Q: The target is a MarR family transcriptional regulator from Natronoarchaeaceae, possibly just one domain of it, and the binder is a nanobody.

Target sequence: MQDDRIALGLDLLRSLEHDELSVADAVDRLETVSTHPAVTREILDTAEKRGIIERKDGIIRPKHSEFVSYESQVVQKDGEFECQRCGAGLSTGHFIKYDAGELGPFGSSCIRKVTGRD

Starting nanobody: EVQLVESGGGVVQPGGSLRLSCAASGSIFNILLFAWYRQAPGKQRELVALIFSRGRTKSADSVKGRFTISRVNAKDTVYLQMNSLRPEDTALYYCYMFDSSGYELVDYWGQGTLVTVSS

Predicted complex (target, then binder):
Amino acid sequence: MQDDRIALGLDLLRSLEHDELSVADAVDRLETVSTHPAVTREILDTAEKRGIIERKDGIIRPKHSEFVSYESQVVQKDGEFECQRCGAGLSTGHFIKYDAGELGPFGSSCIRKVTGRD
Amino acid sequence: EVQLVESGGGVVQPGGSLRLSCAASGSIFNILLFAWYRQAPGKQRELVALIFSRGRTKSADSVKGRFTISRVNAKDTVYLQMNSLRPEDTALYYCYMFDSSGYELVDYWGQGTLVTVSS
């Protein structure tokens, strides 16, 4: 459902470790949650209204510090996957467990890029 | 101001092929994705295919395997290759661009190009 995608997007934004990022970079991460531009816009607008992010002059500043615990929130699964961010083939997918749902699969480098850990 | 101009529509027999083009022009912009939508008479506009700025693509199930979206590198042109066309593909096809103009998310729509698939 559309509400599930919005809640998942908000959880992603609450978990960002970036000091700041461009709107384009934020959209890059949110495209792993939904491919619909209207949903991406709603996530950002809702996050801003709720104080999860600040948005000024094309820069987004995360305001929450609910960082992903890789030991307890990241599940690795063997199989044949396509990275949700970059489309690359994977034999091991990484999935982030948020309250609103699971996000993934990712390759090991893309999961760090999505969360802002590197 | 940004303008999207579609071309390549026309009348084609079932099983035929068409290639749609869309050229973006205008002010400075930061393109996040391109997409093709379509609207058949009496129906709601629906997504056909999209291509992200990094080149990943997605297509609607109804056209998967038959339609391919592509983009010419740094140019602001997107294509839709349409193969194995069916009468139900008849629609007005719209180019869509999702853009970040610095501080706002903006979407742009073309005027549409008509595709008619009929014997």

Where is the site?

A: It spans a helical face of the target, including D28, E31, P37 and R41, and the strands and loops around D57 and R85. Numbering runs sequentially along each chain, with no antibody scheme. All structures and effects on binding here are computed predictions, not measurements.

Q: I'm tempted to drop F to H at position 98. Would that mean missing a better binder?

A: No, predicted binding declines sharply. The binder's F98, in CDR3, rests against the target's P37, and with histidine the complex cannot be placed reliably. A smaller, more polar ring probably suits the nonpolar proline less well.

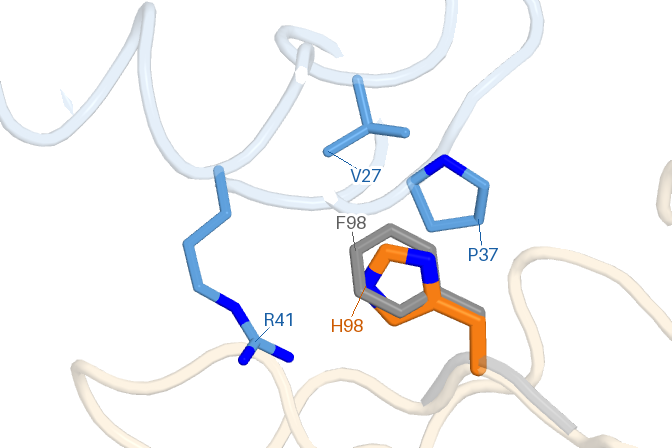
F to H at position 98, overlaid on the earlier pose near target V27, P37 and R41, with the old side chain gray, the new one orange and target residues blue. Dashes in these pictures mark polar contacts in a single prediction; the discussion ignores those that don't recur across predictions.

Q: Would you keep L to M at position 32 or drop it?

A: Drop it; predicted binding suffers. L32 in CDR1 lies against the target's A24 and V27, while methionine leaves the pose uncertain. Both are hydrophobic, so leucine's branched shape may matter.

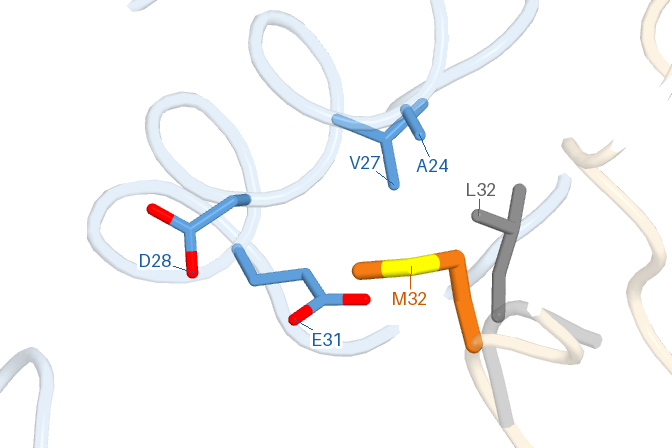
L to M at position 32, near target A24, V27, D28 and E31.

Q: How does F to L at position 52 look for binding?

A: Promising: predicted binding improves, and this variant becomes the incumbent, the best design so far. In CDR2, leucine touches the target's E31 and T35 just as phenylalanine does, while the binder's L50 loses its packing on T35. These contacts don't explain the gain.

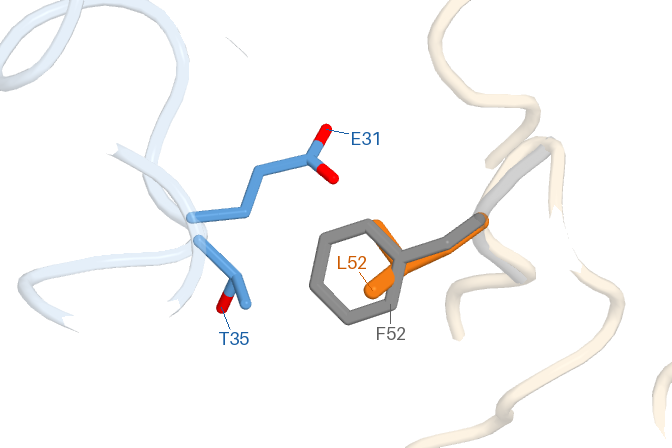
F to L at position 52, beside target E31 and T35.

Q: Would I miss a better binder by dropping D to Q at position 107?

A: No, modelled binding falls steeply. D107 in CDR3 forms a salt bridge with the target's R41. Neutral glutamine cannot supply that charge pairing, which may be why no dependable pose emerges.

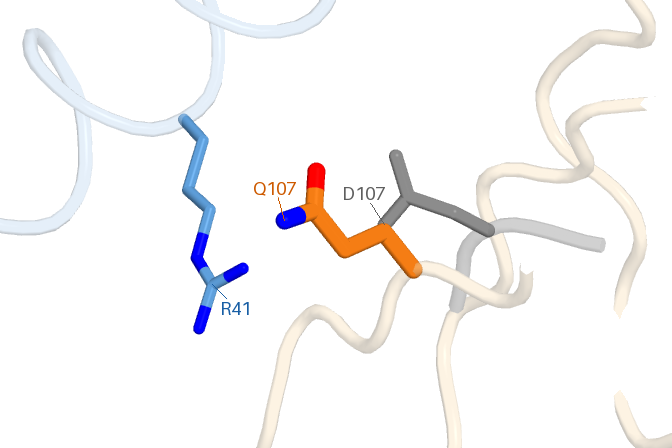
D to Q at position 107, beside target R41.

Q: Keep or drop R to D at position 54?

A: Drop it; predicted binding suffers badly. R54 in CDR2 makes a salt bridge with the target's D28, despite lying near the positive R85. Aspartate gives no trustworthy pose, plausibly because it sets acid against acid.

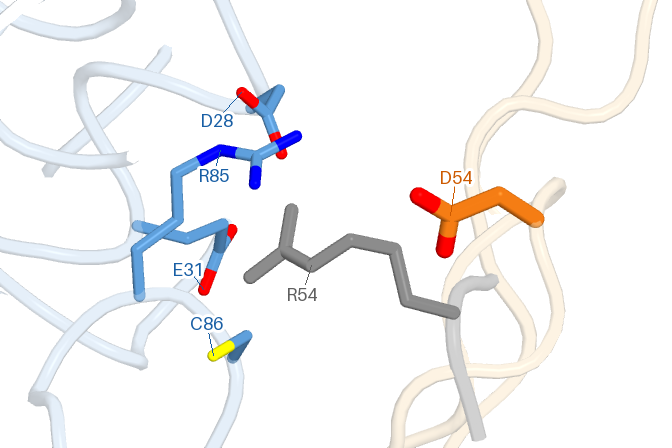
R to D at position 54, near target D28, E31 and R85.

Q: How does G to H at position 102 look?

A: Unremarkable, with predicted binding about unchanged, so the incumbent stays. G102 in CDR3 only grazes the target's G58, and histidine finds no lasting partner.

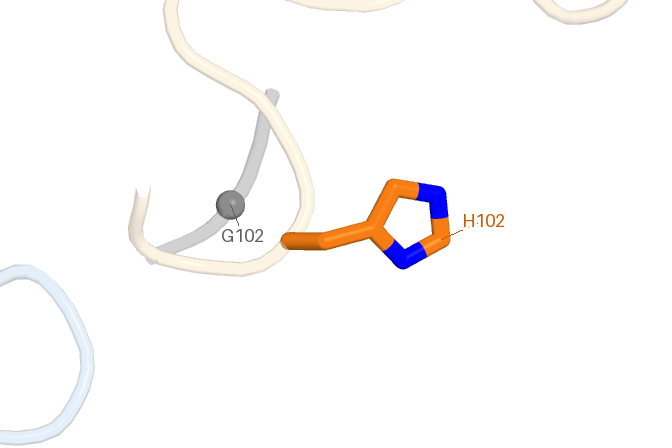
G to H at position 102, with no target residue close enough to draw.

Q: I'm inclined to drop R to L at position 56. Would I lose a better binder?

A: Yes, keep it; it is predicted to bind better and becomes the incumbent. R56 in CDR2 hydrogen-bonds to the backbone of the target's Q84, whereas leucine merely brushes Q84 through G87. The binder's L50 also regains its packing on target T35. Removing a positive charge near the target's R85 may help, though that is an inference.

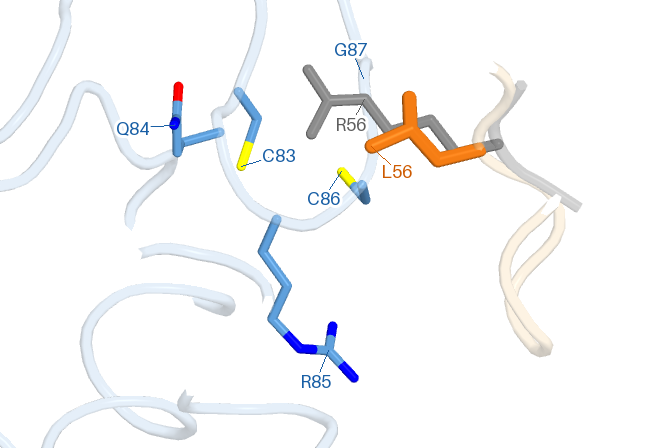
R to L at position 56, along target C83 through G87.

Q: Would you keep F to D at position 98?

A: No, predicted binding suffers greatly. The ring's contact with the target's P37 gives way to an unresolved pose. A short, charged side chain is probably a poor cover for proline.

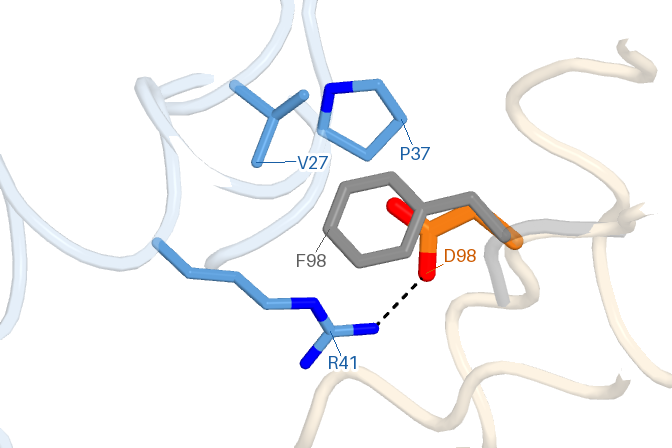
F to D at position 98, near target V27, P37 and R41.

Q: How about Y to F at position 103?

A: Predicted binding stays about level, and the incumbent stands. Y103 in CDR3 lies on the target's D57 and G58, and phenylalanine retains the D57 contact. The hydroxyl seems to add little.

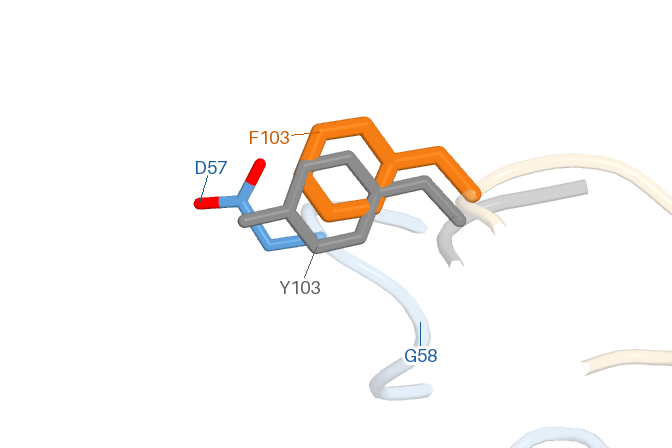
Y to F at position 103, beside target D57 and G58.

Q: Would dropping R to Q at position 54 cost me a better binder?

A: No, predicted binding declines. In the incumbent, R54 forms salt bridges with the target's D28 and E31, and lies against R85, hydrogen-bonding to its backbone. Glutamine instead hydrogen-bonds to target D25, while the binder's L56 settles on target C86. That apparently cannot replace the charge pairing.

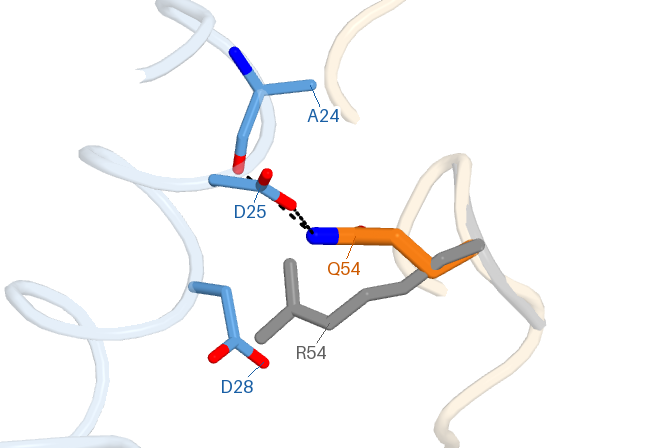
R to Q at position 54, with the old binder overlaid on the new pose, near target A24, D25 and D28.

Q: Keep or drop R to Y at position 54?

A: Drop it; modelled binding suffers severely. Tyrosine lies on the target's A24, D25 and D28 and hydrogen-bonds to D25. The binder's L56 gains contact with target R85 and C86, while L52 leaves target T35. The salt bridges are gone, and the new contacts seem a poor substitute.

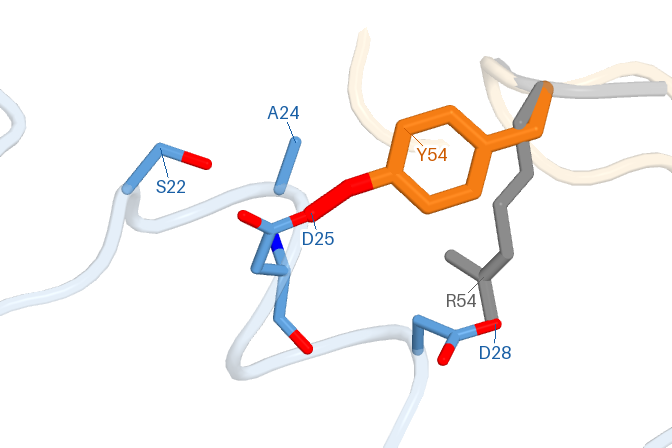
R to Y at position 54, with the old binder overlaid on the new pose, near target A24, D25 and D28.

Q: How does F to S at position 98 look?

A: Poor; predicted binding deteriorates sharply. Serine holds no consistent contact where phenylalanine covers the target's P37. Together with histidine and aspartate, this suggests a need for nonpolar bulk.

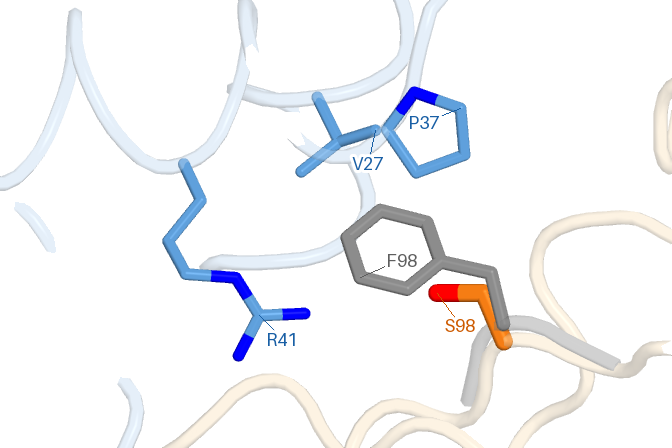
F to S at position 98, near target V27, P37 and R41.

Q: I'm tempted to drop Y to D at position 103. Would I miss a better binder?

A: Yes, keep it; it is predicted to bind better and is the new incumbent. Tyrosine rests on the target's D57 and G58. Aspartate lies against target R55 and K56, makes a backbone hydrogen bond with R55, and hydrogen-bonds to the backbone of K56, D57 and G58. A small carboxylate suits exposed backbone NH groups, which likely outweighs the binder's L105 losing contact with target V23.

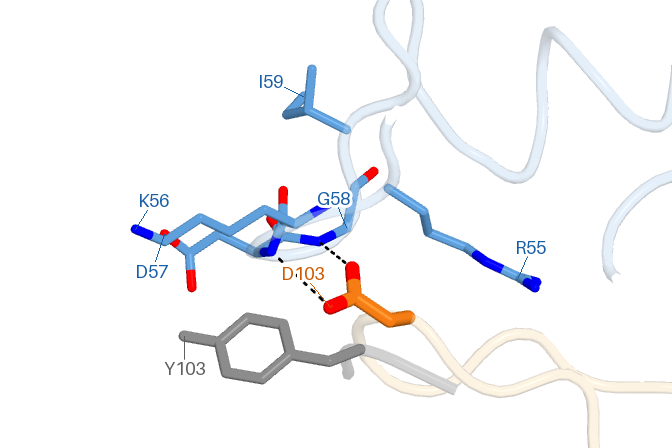
Y to D at position 103, beside target R55 through I59.

Q: Would you keep R to E at position 54 or drop it?

A: Drop it; predicted binding suffers. Glutamate gains a salt bridge with the target's R85, but gives up arginine's pairing with D28 and E31 and sits near the like charges of D25 and D28. The pose shifts: binder L32 slides from target V27 to V23, and binder L33 and K58 leave target P37 and T35. Binder L47 and L52 pick up target T35 and D28. The acidic patch seems to matter more here than R85.

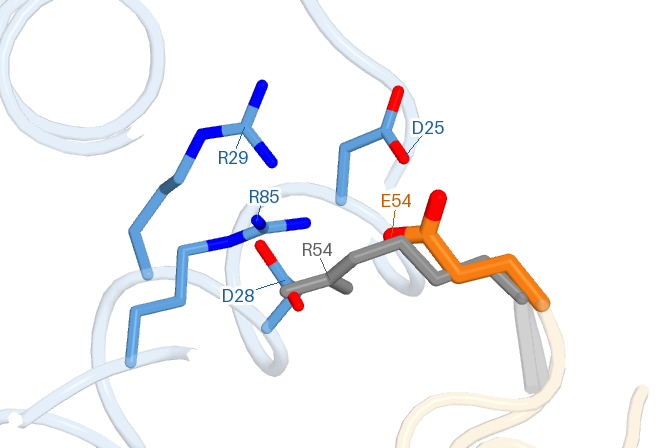
R to E at position 54, with the old binder overlaid on the new pose, near target D25, D28 and R85.

Q: How does L to E at position 52 look?

A: Poor; predicted binding deteriorates greatly. Glutamate touches the target's E31 as leucine does, but brings a probably repulsive negative charge. The binder's L33 also loses target P37.

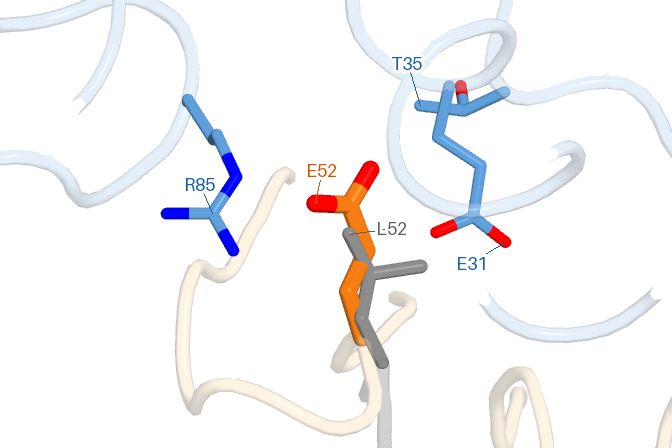
L to E at position 52, near target E31, T35 and R85.

Q: If I drop G to R at position 102, do I miss a better binder?

A: No, expected binding declines. Glycine skims the target's V23 and G58, and arginine finds no stable contact. The neighbouring D103 now rests on target D57, but loses its hydrogen bonds with R55 and the D57 backbone, and its packing on K56. The cost may come from disturbing that neighbour.

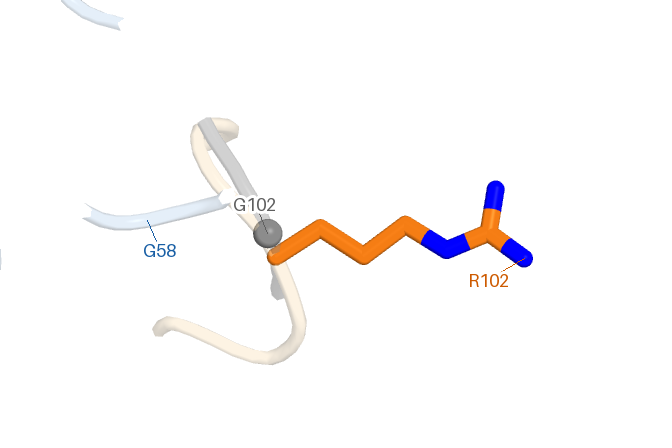
G to R at position 102, near target G58.

Q: Keep or drop G to S at position 102?

A: Drop it; predicted binding suffers. Serine only brushes the target's D57 and G58, while the binder's D103 loses its hold on target R55 and sits near the like charge of D57. Glycine's flexibility may help position D103. Histidine is tolerated at 102, but in a design that still has Y103.

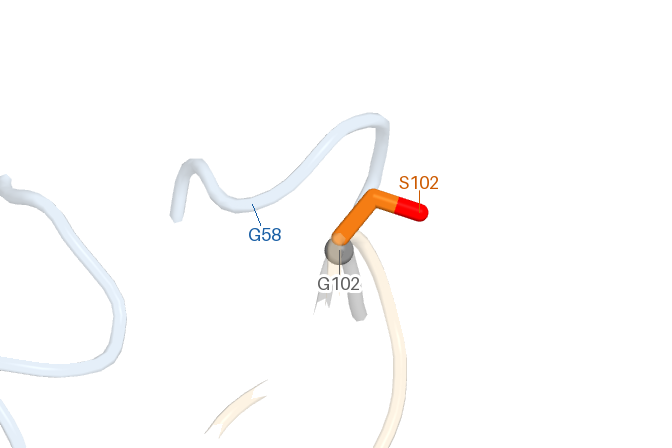
G to S at position 102, near target G58.

Q: How does L to F at position 50 look?

A: Poor; modelled binding deteriorates. L50 in CDR2 hardly reaches the target's T35, and phenylalanine packs against it. However, the binder's K58 and L33 lose target T35 and P37, so the larger ring may displace useful neighbours.

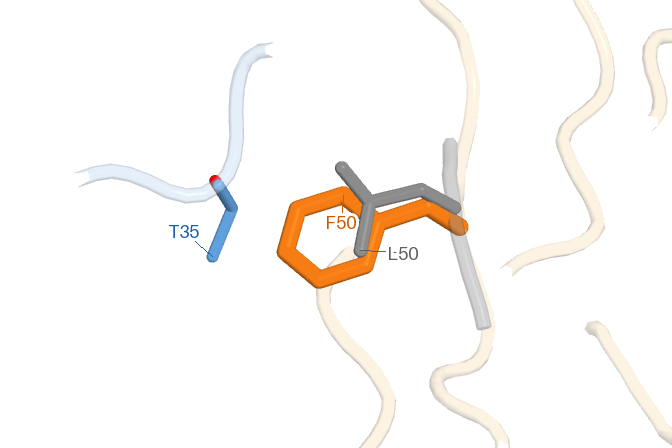
L to F at position 50, beside target T35.

Q: I'm tempted to drop L to N at position 105. Would I miss a better binder?

A: No, predicted binding drops steeply. L105 in CDR3 lies against the target's R41 and shares a backbone hydrogen bond with it, while asparagine yields no reliable pose. Leucine's nonpolar surface probably suits the hydrocarbon stem of that arginine.

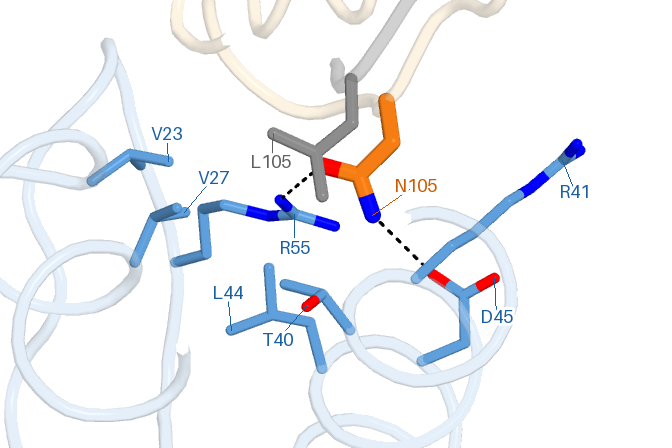
L to N at position 105, near target V23, V27, R41 and L44.

Q: Which design comes out best?

A: The one combining F to L at position 52, R to L at position 56 and Y to D at position 103. It is predicted to bind far better than the start, with a confidently modelled interface.

Final nanobody: EVQLVESGGGVVQPGGSLRLSCAASGSIFNILLFAWYRQAPGKQRELVALILSRGLTKSADSVKGRFTISRVNAKDTVYLQMNSLRPEDTALYYCYMFDSSGDELVDYWGQGTLVTVSS

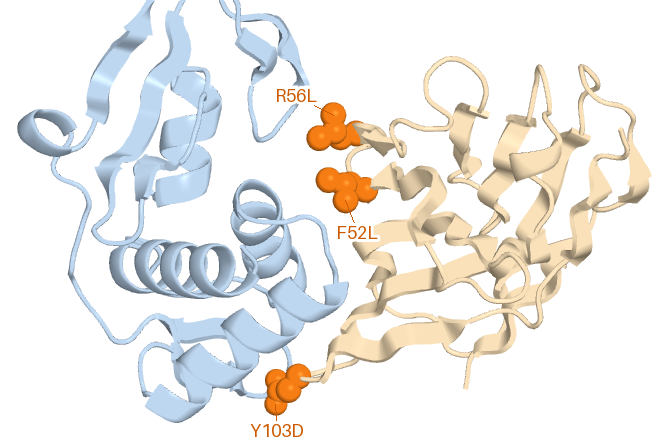
The final complex, with the target pale blue, the binder pale orange and side chains that differ from the start as orange spheres.

Q: What does this target want from a binder?

A: The predictions favor matched charges: binder R54 for the target's D28 and E31, and binder D107 for target R41. They favor nonpolar cover from binder L32 on target A24 and V27, F98 on P37 and T40, and L105 on R41. Binder L33 and Y96 also touch target P37, and binder K58 touches T35, though no variant changes them.

They also favor leucine at binder positions 52 and 56, and aspartate at 103 to engage the target's backbone from R55 to G58, with glycine beside it at 102. They weigh against acids at 52 or 54, neutral replacements at 54 or 107, polar residues at 98 or 105, methionine at 32 and a bulky ring at 50.